An antibody at this site has to accommodate charge, exposed backbone and an aromatic ring within one small area. The target, a DUF7662 domain-containing protein from Phyllobacterium, presents an acidic helix flanked by a strand and a tyrosine-bearing loop, with basic residues around the edges. All structures and binding effects described here come from computed models of the complex, not from measurements.

Target sequence: MTKYAGLTDYLKRRTEGELTLTFDEIAAIINGYLPKSAEQSQYWEDAAKMCAGHKASQRAGYKTYLVHGNDKVRFIRS

Starting antibody Fv: VH: QVQLVQSGAEVKKPGASVKVSCKAFGYTFTSYVMHWVRQAPGQGLEWVGWISTHYGDTRYAQKFQGRVTMTRDTSISTAYMELSRLRSDDTAVYYCARSLKGMMAVLASWGQGTMVTVSS VL: DIQMTQSPSSVSASVGDRVTIACQASQYIDDYLNWYQQRPGKAPQLLIYKADSLHSGVPSRFSGSGSGTDFTLTINSLQPEDFATYYCQQSYKGRVTFGGGTKLEIK

The two are predicted to dock like this:
Amino acid sequence: MTKYAGLTDYLKRRTEGELTLTFDEIAAIINGYLPKSAEQSQYWEDAAKMCAGHKASQRAGYKTYLVHGNDKVRFIRS
Amino acid sequence: QVQLVQSGAEVKKPGASVKVSCKAFGYTFTSYVMHWVRQAPGQGLEWVGWISTHYGDTRYAQKFQGRVTMTRDTSISTAYMELSRLRSDDTAVYYCARSLKGMMAVLASWGQGTMVTVSS
Amino acid sequence: DIQMTQSPSSVSASVGDRVTIACQASQYIDDYLNWYQQRPGKAPQLLIYKADSLHSGVPSRFSGSGSGTDFTLTINSLQPEDFATYYCQQSYKGRVTFGGGTKLEIK
Repeated sequence: MTKYAGLTDYLKRRTEGELTLTFDEIAAIINGYLPKSAEQSQYWEDAAKMCAGHKASQRAGYKTYLVHGNDKVRFIRS
Repeated sequence: QVQLVQSGAEVKKPGASVKVSCKAFGYTFTSYVMHWVRQAPGQGLEWVGWISTHYGDTRYAQKFQGRVTMTRDTSISTAYMELSRLRSDDTAVYYCARSLKGMMAVLASWGQGTMVTVSS
Repeated sequence: DIQMTQSPSSVSASVGDRVTIACQASQYIDDYLNWYQQRPGKAPQLLIYKADSLHSGVPSRFSGSGSGTDFTLTINSLQPEDFATYYCQQSYKGRVTFGGGTKLEIK
């Protein structure tokens, strides 16, 4: 099981149409560290980049947006 | 210029409780986990636990389960640690420490420490 | 429970020496190992995170290595300000445990 499977599982258990998680909360969920590239909007917002955090969220049915300040991610059920 | 400013030294009797505060400056308080670590005189570092300042979730070291409560007040960017039923071996310096972004258990910034002395 | 064992518990050295401090985890922790320096009467300061990444502002004479269970902190060309106590700390799967510390003293 990859560490990002934990993020997918967490999000699949959510019922909210929208939620916000801090980078530290995401790190706790995956039992690991986020890469520096996660501070860039394209990591969360550009599916063509194939970034692991984006893909894990997408597998759970959420679109992701980097919140201003580059320290939180907004998850919106698509 | 991250800064963590802790409350002043405390002298307590056995059986009492103590509540230490840690006020954060220079960053978005709710974006980082806050840890508490203590150090008895002449001893090593001992992790007490952490609090998610965003949602208020906590994790405590087993040794402190049932005696420690960590809270925060986001309106004044302040974290708290309360330790109850104090014993003489709770005498220690108590530190708050903020995580490194995205690395919740890397303790990047530390407060100055709060000496708690428990004596009869 | 992941236990962290540091060795040696103390070491005496002279300015200019190369010092190596070891840290061993009781189980696999990948590279989730951090190093801290604590000068007498001061709060600890982060030196190295993720086994070998130097924290901002830390002099290049400090380096870390290791993965899995065995980790090393090396100080090249010891300076007077490096006489302190050094702690390793694991953060595998959201748990935090410190090593017992290594006191580096003036010879």

Binder residues carry HC for the heavy chain or LC for the light chain, and residues without either prefix belong to the target. Numbering is sequential along each chain. Each mutant is made from, and compared with, the current lead, which at first is the starting design.

LC Y32N replaces the CDR-L1 tyrosine that lies against G32 and Y33 in the target's loop. Predicted binding is weaker. The mutant has no reliably modelled pose, so its contacts are unknown, but asparagine plausibly covers too little of the loop.

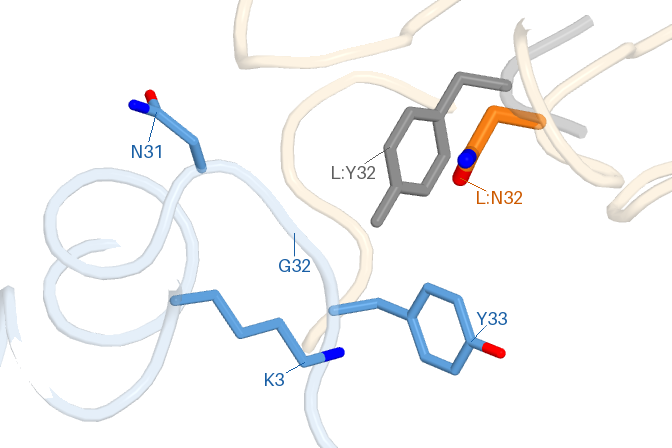
LC Y32N near target G32 and Y33, with the old side chain in gray, the new one in orange and target residues in blue. Only one of the repeated predictions is pictured each time, with dashes for its possible hydrogen bonds; only those that persist from model to model count as bonds in the text.

LC Y32A cuts the same ring over G32 and Y33 back to a methyl group. Predicted affinity decreases, and the complex cannot be placed with confidence. Since alanine is nonpolar, lost surface is a likelier common cause than the polarity of asparagine.

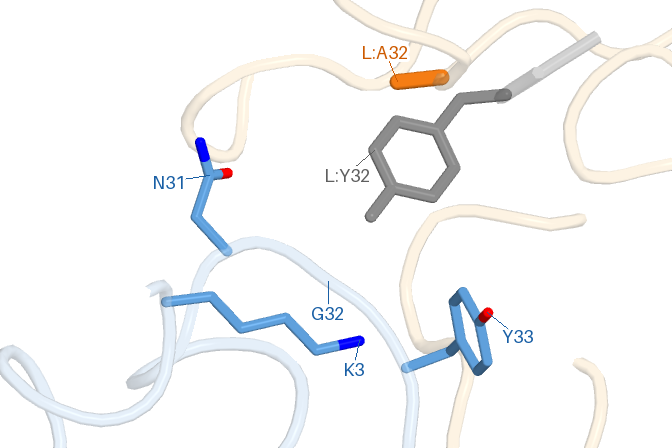
LC Y32A beside target N31, G32 and Y33.

LC Y32S keeps a hydroxyl but removes the ring that meets G32 and Y33. This mutant underperforms in silico. Its pose is also uncertain, though a hydroxyl so close to the backbone is unlikely to substitute for tyrosine's reach.

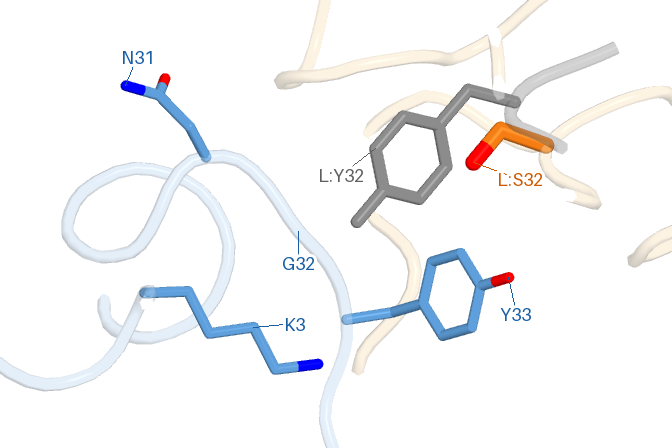
LC Y32S with target K3, N31, G32 and Y33.

In CDR-H2, HC S52Y puts an aromatic ring where serine hydrogen-bonds to E25 on the acidic helix. Predicted binding is reduced. No dependable pose emerges; tyrosine may be too long to offer its hydroxyl to the same carboxylate.

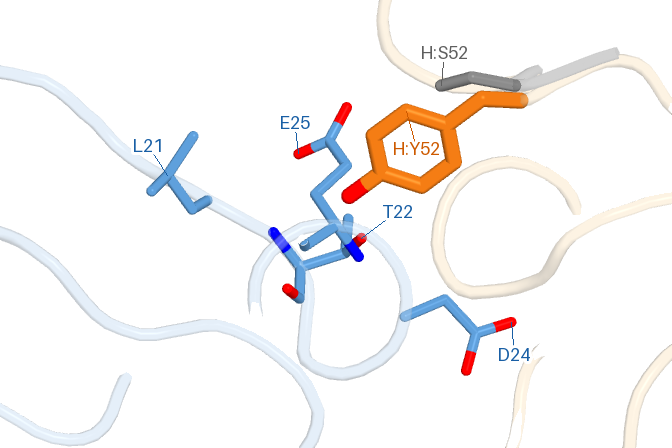
HC S52Y laid onto the earlier design's pose, near target T22, D24 and E25.

LC G94Y adds a large side chain to CDR-L3, where glycine only grazes N31. The result is weaker predicted binding. Without a trustworthy structure the cause stays open, although either crowding or a loss of glycine's backbone freedom could disturb the loop.

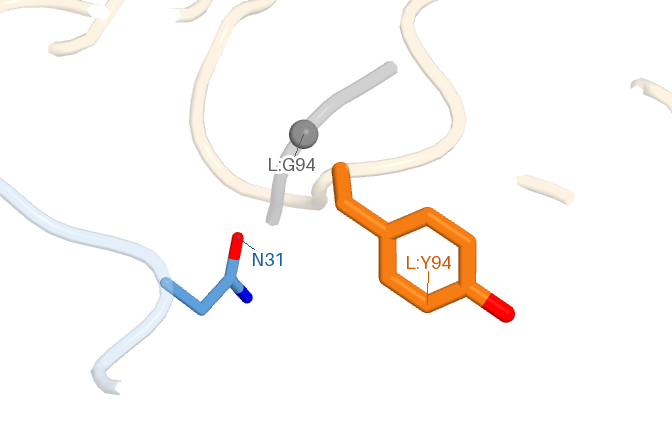
LC G94Y next to target N31.

HC S52R exchanges the serine that bonds to E25 for a positively charged side chain. Predicted affinity decreases, and the model settles on no clear arrangement. Arginine complements glutamate in charge, but like tyrosine it probably needs more room than this position offers.

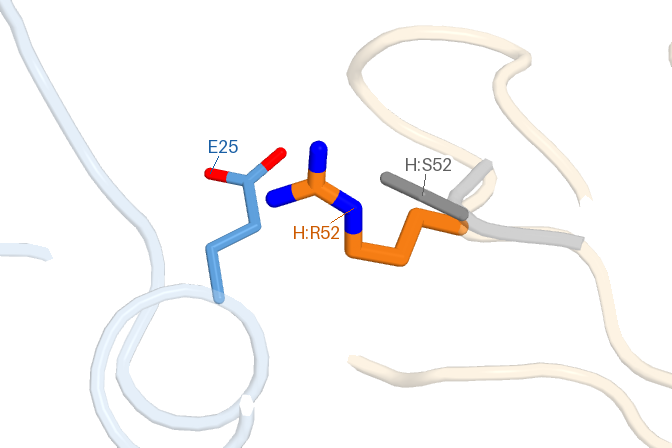
HC S52R superimposed on the earlier design's pose, beside target E25.

HC Y55R changes a CDR-H2 tyrosine that rests against E25 and hydrogen-bonds to the backbone of T20. Predicted binding is stronger, and this mutant becomes the current lead. The arginine hydrogen-bonds to Y10 and lies along L21 and E25, while its backbone bonds to E25 and HC S52 gains packing against that glutamate. This wider network appears to outweigh both the lost T20 bond and the nearby positive charge of R14.

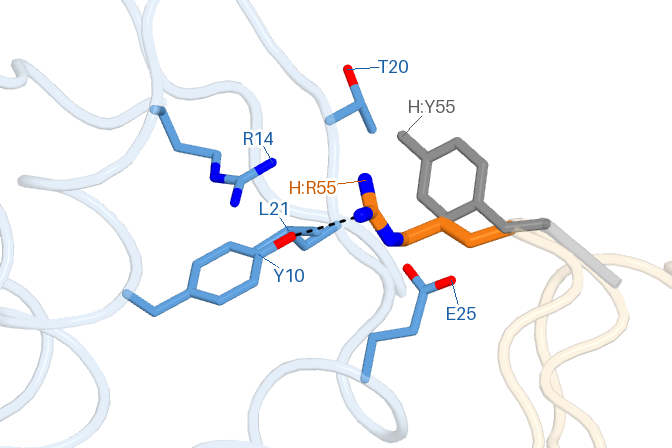
HC Y55R among target Y10, R14, T20, L21 and E25.

HC S31T adds a methyl group to a CDR-H1 serine that touches D71 and hydrogen-bonds to D71 and K72. Predicted binding is essentially unchanged, so serine stays. Threonine keeps the D71 contacts but drops the bond to K72, which suggests that this bond contributes little.

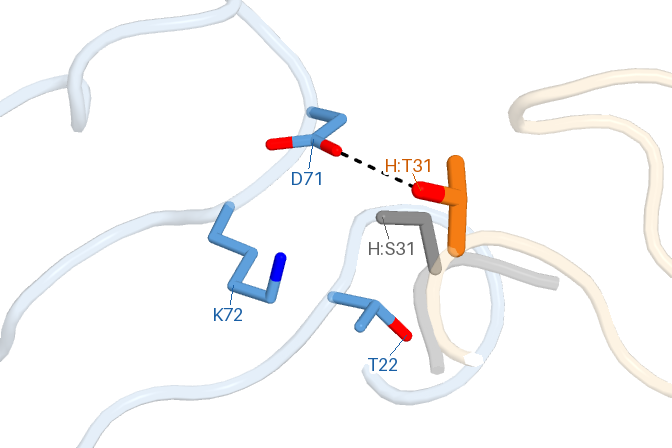
HC S31T with target T22, D71 and K72.

LC Y32N, now combined with HC R55, again removes the ring that covers G32 and Y33. The mutant underperforms the current lead in silico. Asparagine only brushes Y33, which also loses its packing with HC V106 and its hydrogen bond from LC S91; farther away, HC S52 loses its packing against E25. The large side chain therefore seems to help seat other interface residues as well.

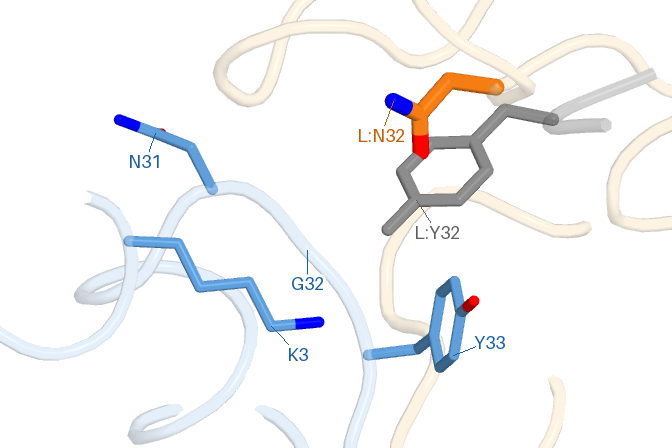
LC Y32N facing target N31, G32 and Y33.

HC S52R is also made on this background, where the serine both bonds to E25 and sits snugly against it. Predicted affinity decreases sharply. No credible pose is available, but the result fits a confined position, and a second arginine near HC R55 may add repulsion to crowding.

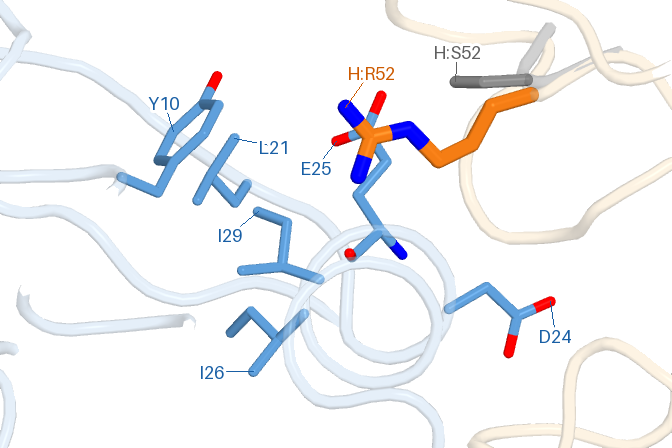
HC S52R laid onto the earlier design's pose, amid target Y10, L21, E25, I26 and I29.

HC Y32N alters a CDR-H1 tyrosine that makes only glancing contact with D24. Predicted affinity stays about level, and the mutation is not kept. Asparagine is just as marginal at D24, while K72 trades its bond with HC S31 for one with HC T30 and gains contact with HC H54. These shifts at the edge of the site may roughly cancel.

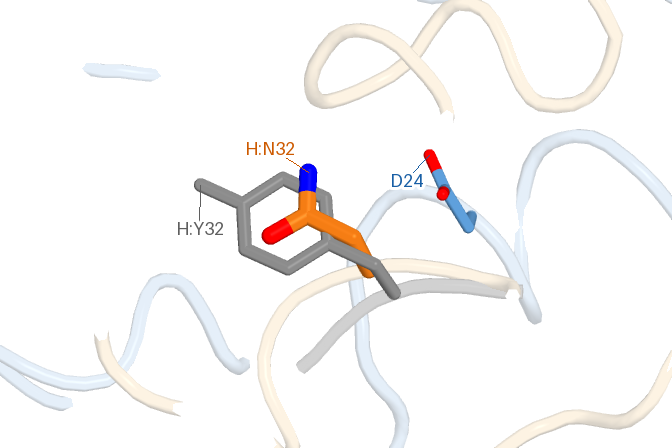
HC Y32N near target D24.

HC H54R substitutes arginine for a CDR-H2 histidine that sits against T22 and E25 and hydrogen-bonds to the glutamate. Predicted binding is much weaker, so histidine stays. The modelled complex is too uncertain to show new contacts. The compact ring may fit here in a way that the longer side chain cannot, and a positive charge directly beside HC R55 could add to the cost.

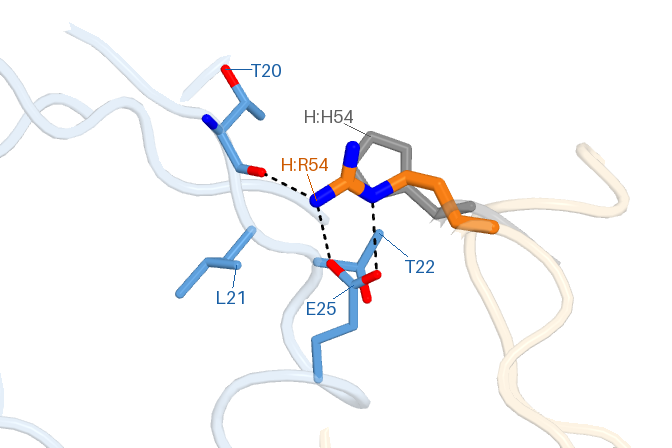
HC H54R with target T20, L21, T22 and E25.

In CDR-H3, HC L100H replaces a leucine that scarcely reaches D24. There is no appreciable change in predicted binding, and leucine remains. Histidine hardly engages D24 either, so this side chain probably has little direct role in recognition.

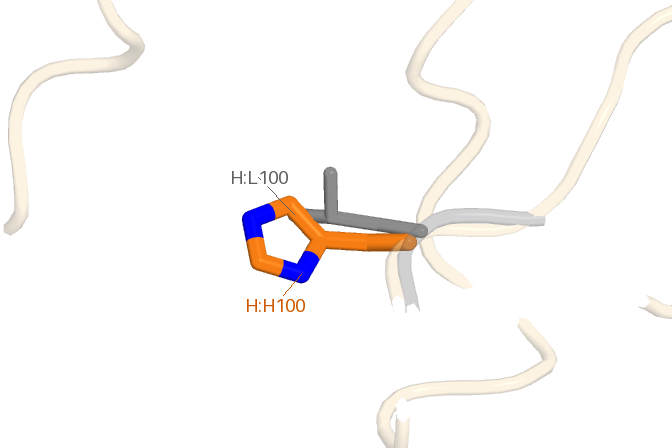
HC L100H, with no target residue close enough to be drawn.

LC S91V swaps a CDR-L3 serine that hydrogen-bonds to Y33 for a small, branched hydrophobic residue. Predicted binding is greatly improved, making this the current lead. Valine presses against Y33, which the starting design already surrounds with HC M103, HC V106, LC Y32 and LC K50. At D24, HC Y32 gains packing, while the HC S99 hydrogen bond and the HC M104 contact disappear. The likely gain is a more nonpolar enclosure for the Y33 ring, worth more than a hydrogen bond that water could also supply.

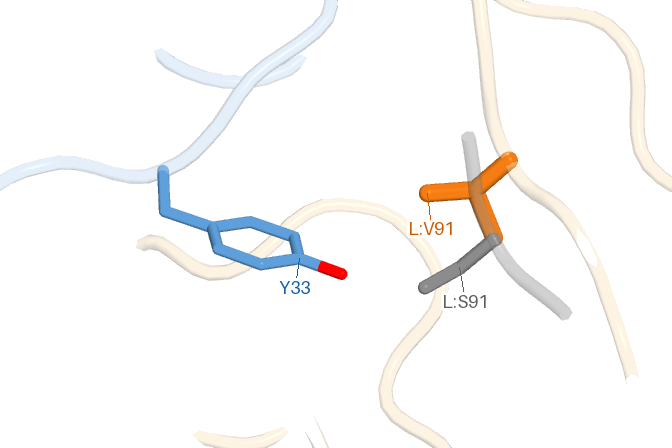
LC S91V beside target Y33.

HC K101F replaces a CDR-H3 lysine that forms a salt bridge with E39, hydrogen-bonds to the backbone of N70 and lies against F23, E39 and D71. Predicted binding is far weaker, and the mutant's placement is unresolved. Phenylalanine supplies neither charge nor a side-chain hydrogen-bond donor, so it presumably leaves this acidic patch without a partner.

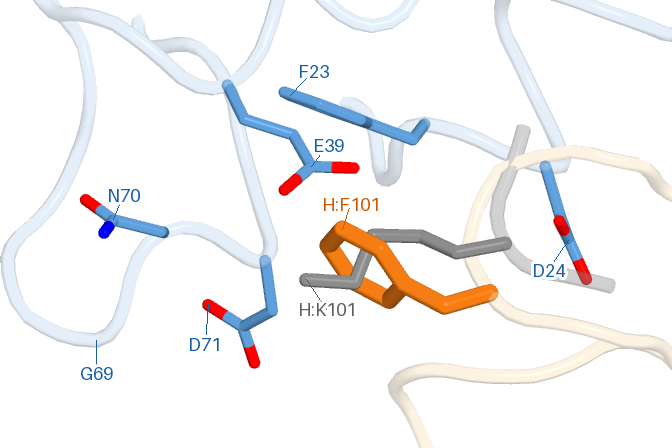
HC K101F among target F23, E39, N70 and D71.

HC M104Y changes a CDR-H3 methionine whose packing in the current lead is limited to A28. Predicted affinity increases, and the mutation is carried forward. Tyrosine spreads across A27, A28 and G32, its backbone hydrogen-bonds to that of G32, and HC S99 regains its bond to D24. Alanines and glycine make a shallow surface, which a flat ring probably covers better than a narrow, flexible chain.

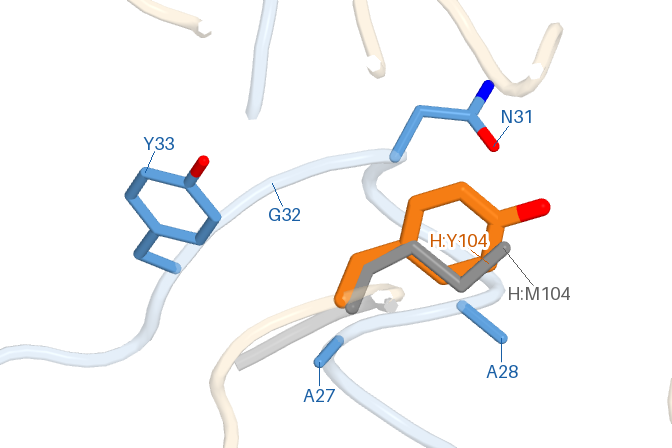
HC M104Y with target A27, A28, N31, G32 and Y33.

LC Y32R puts a long, charged side chain in place of the ring against G32 and Y33. Predicted binding is comparable to that of the current lead, which keeps its tyrosine. Arginine still lies against Y33, although it approaches the like charge of K3, and HC Y104 picks up contact with N31. Set beside the short replacements, this suggests that reach matters more than aromaticity here, with the caveat that the backgrounds differ.

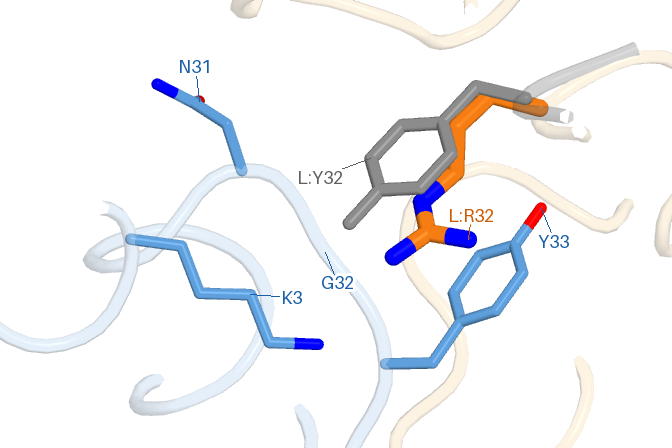
LC Y32R near target K3, G32 and Y33.

HC G102A adds a methyl group to a CDR-H3 glycine whose backbone hydrogen-bonds to D24 and to the backbone of L34. The mutant underperforms in silico by a wide margin. Alanine contacts F23 and L34 and keeps the L34 bond, but the D24 bond is lost, along with the HC K101 salt bridge to E39 and the LC V91 packing against Y33. Even a methyl seems enough to shift this closely fitted loop and unsettle contacts on both chains.

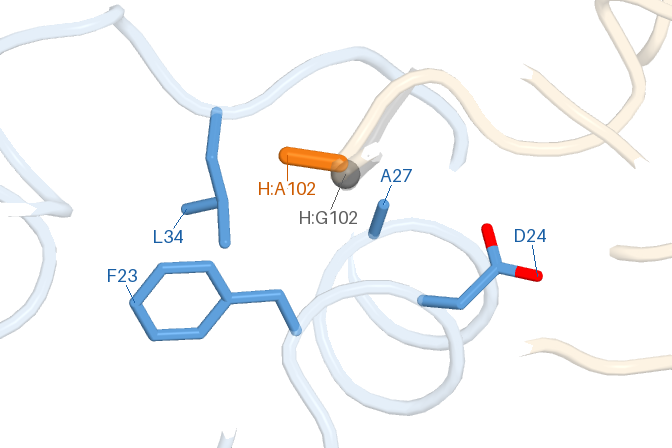
HC G102A among target F23, D24, A27 and L34.

The best design of the series combines HC Y55R, LC S91V and HC M104Y. Its predicted binding is far stronger than that of the start, and its interface is modelled with confidence.

Final sequence: VH: QVQLVQSGAEVKKPGASVKVSCKAFGYTFTSYVMHWVRQAPGQGLEWVGWISTHRGDTRYAQKFQGRVTMTRDTSISTAYMELSRLRSDDTAVYYCARSLKGMYAVLASWGQGTMVTVSS VL: DIQMTQSPSSVSASVGDRVTIACQASQYIDDYLNWYQQRPGKAPQLLIYKADSLHSGVPSRFSGSGSGTDFTLTINSLQPEDFATYYCQQVYKGRVTFGGGTKLEIK

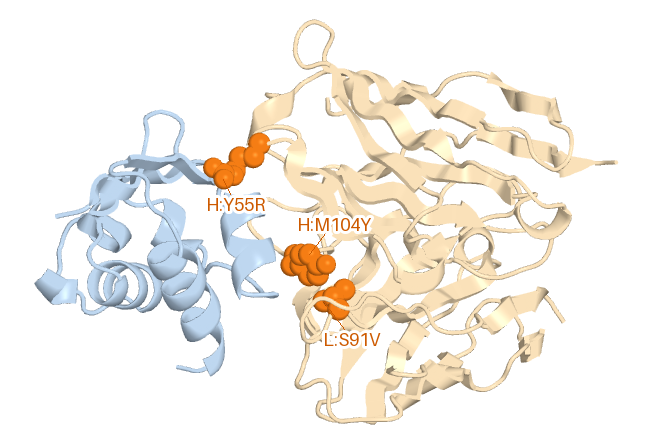
The whole final complex, with the target in pale blue, the binder in pale orange and side chains that differ from the start as orange spheres.

The predictions favor a binder that holds CDR-H3 close to the target, with lysine at HC 101 to meet E39 and the N70 backbone, and glycine at HC 102 so that the main chain can bond to D24 and L34. They favor a broad ring at HC 104 over A27, A28 and G32. Around Y33, the preference is for a small hydrophobic residue at LC 91 and a side chain with reach, tyrosine or arginine, at LC 32. At E25, the preferred set is a small hydrogen-bonding residue at HC 52, histidine at HC 54 and arginine at HC 55.

HC 31, HC 32 and HC 100 each tolerate the one substitution tried, without predicted gain. The changes to avoid, on the computed evidence, are bulk at HC 52 or LC 94, a short side chain at LC 32, an uncharged ring at HC 101 and even a methyl at HC 102. Arginine at HC 52 or HC 54 is also disfavored: this acidic site appears to reward positive charge only where the side chain fits.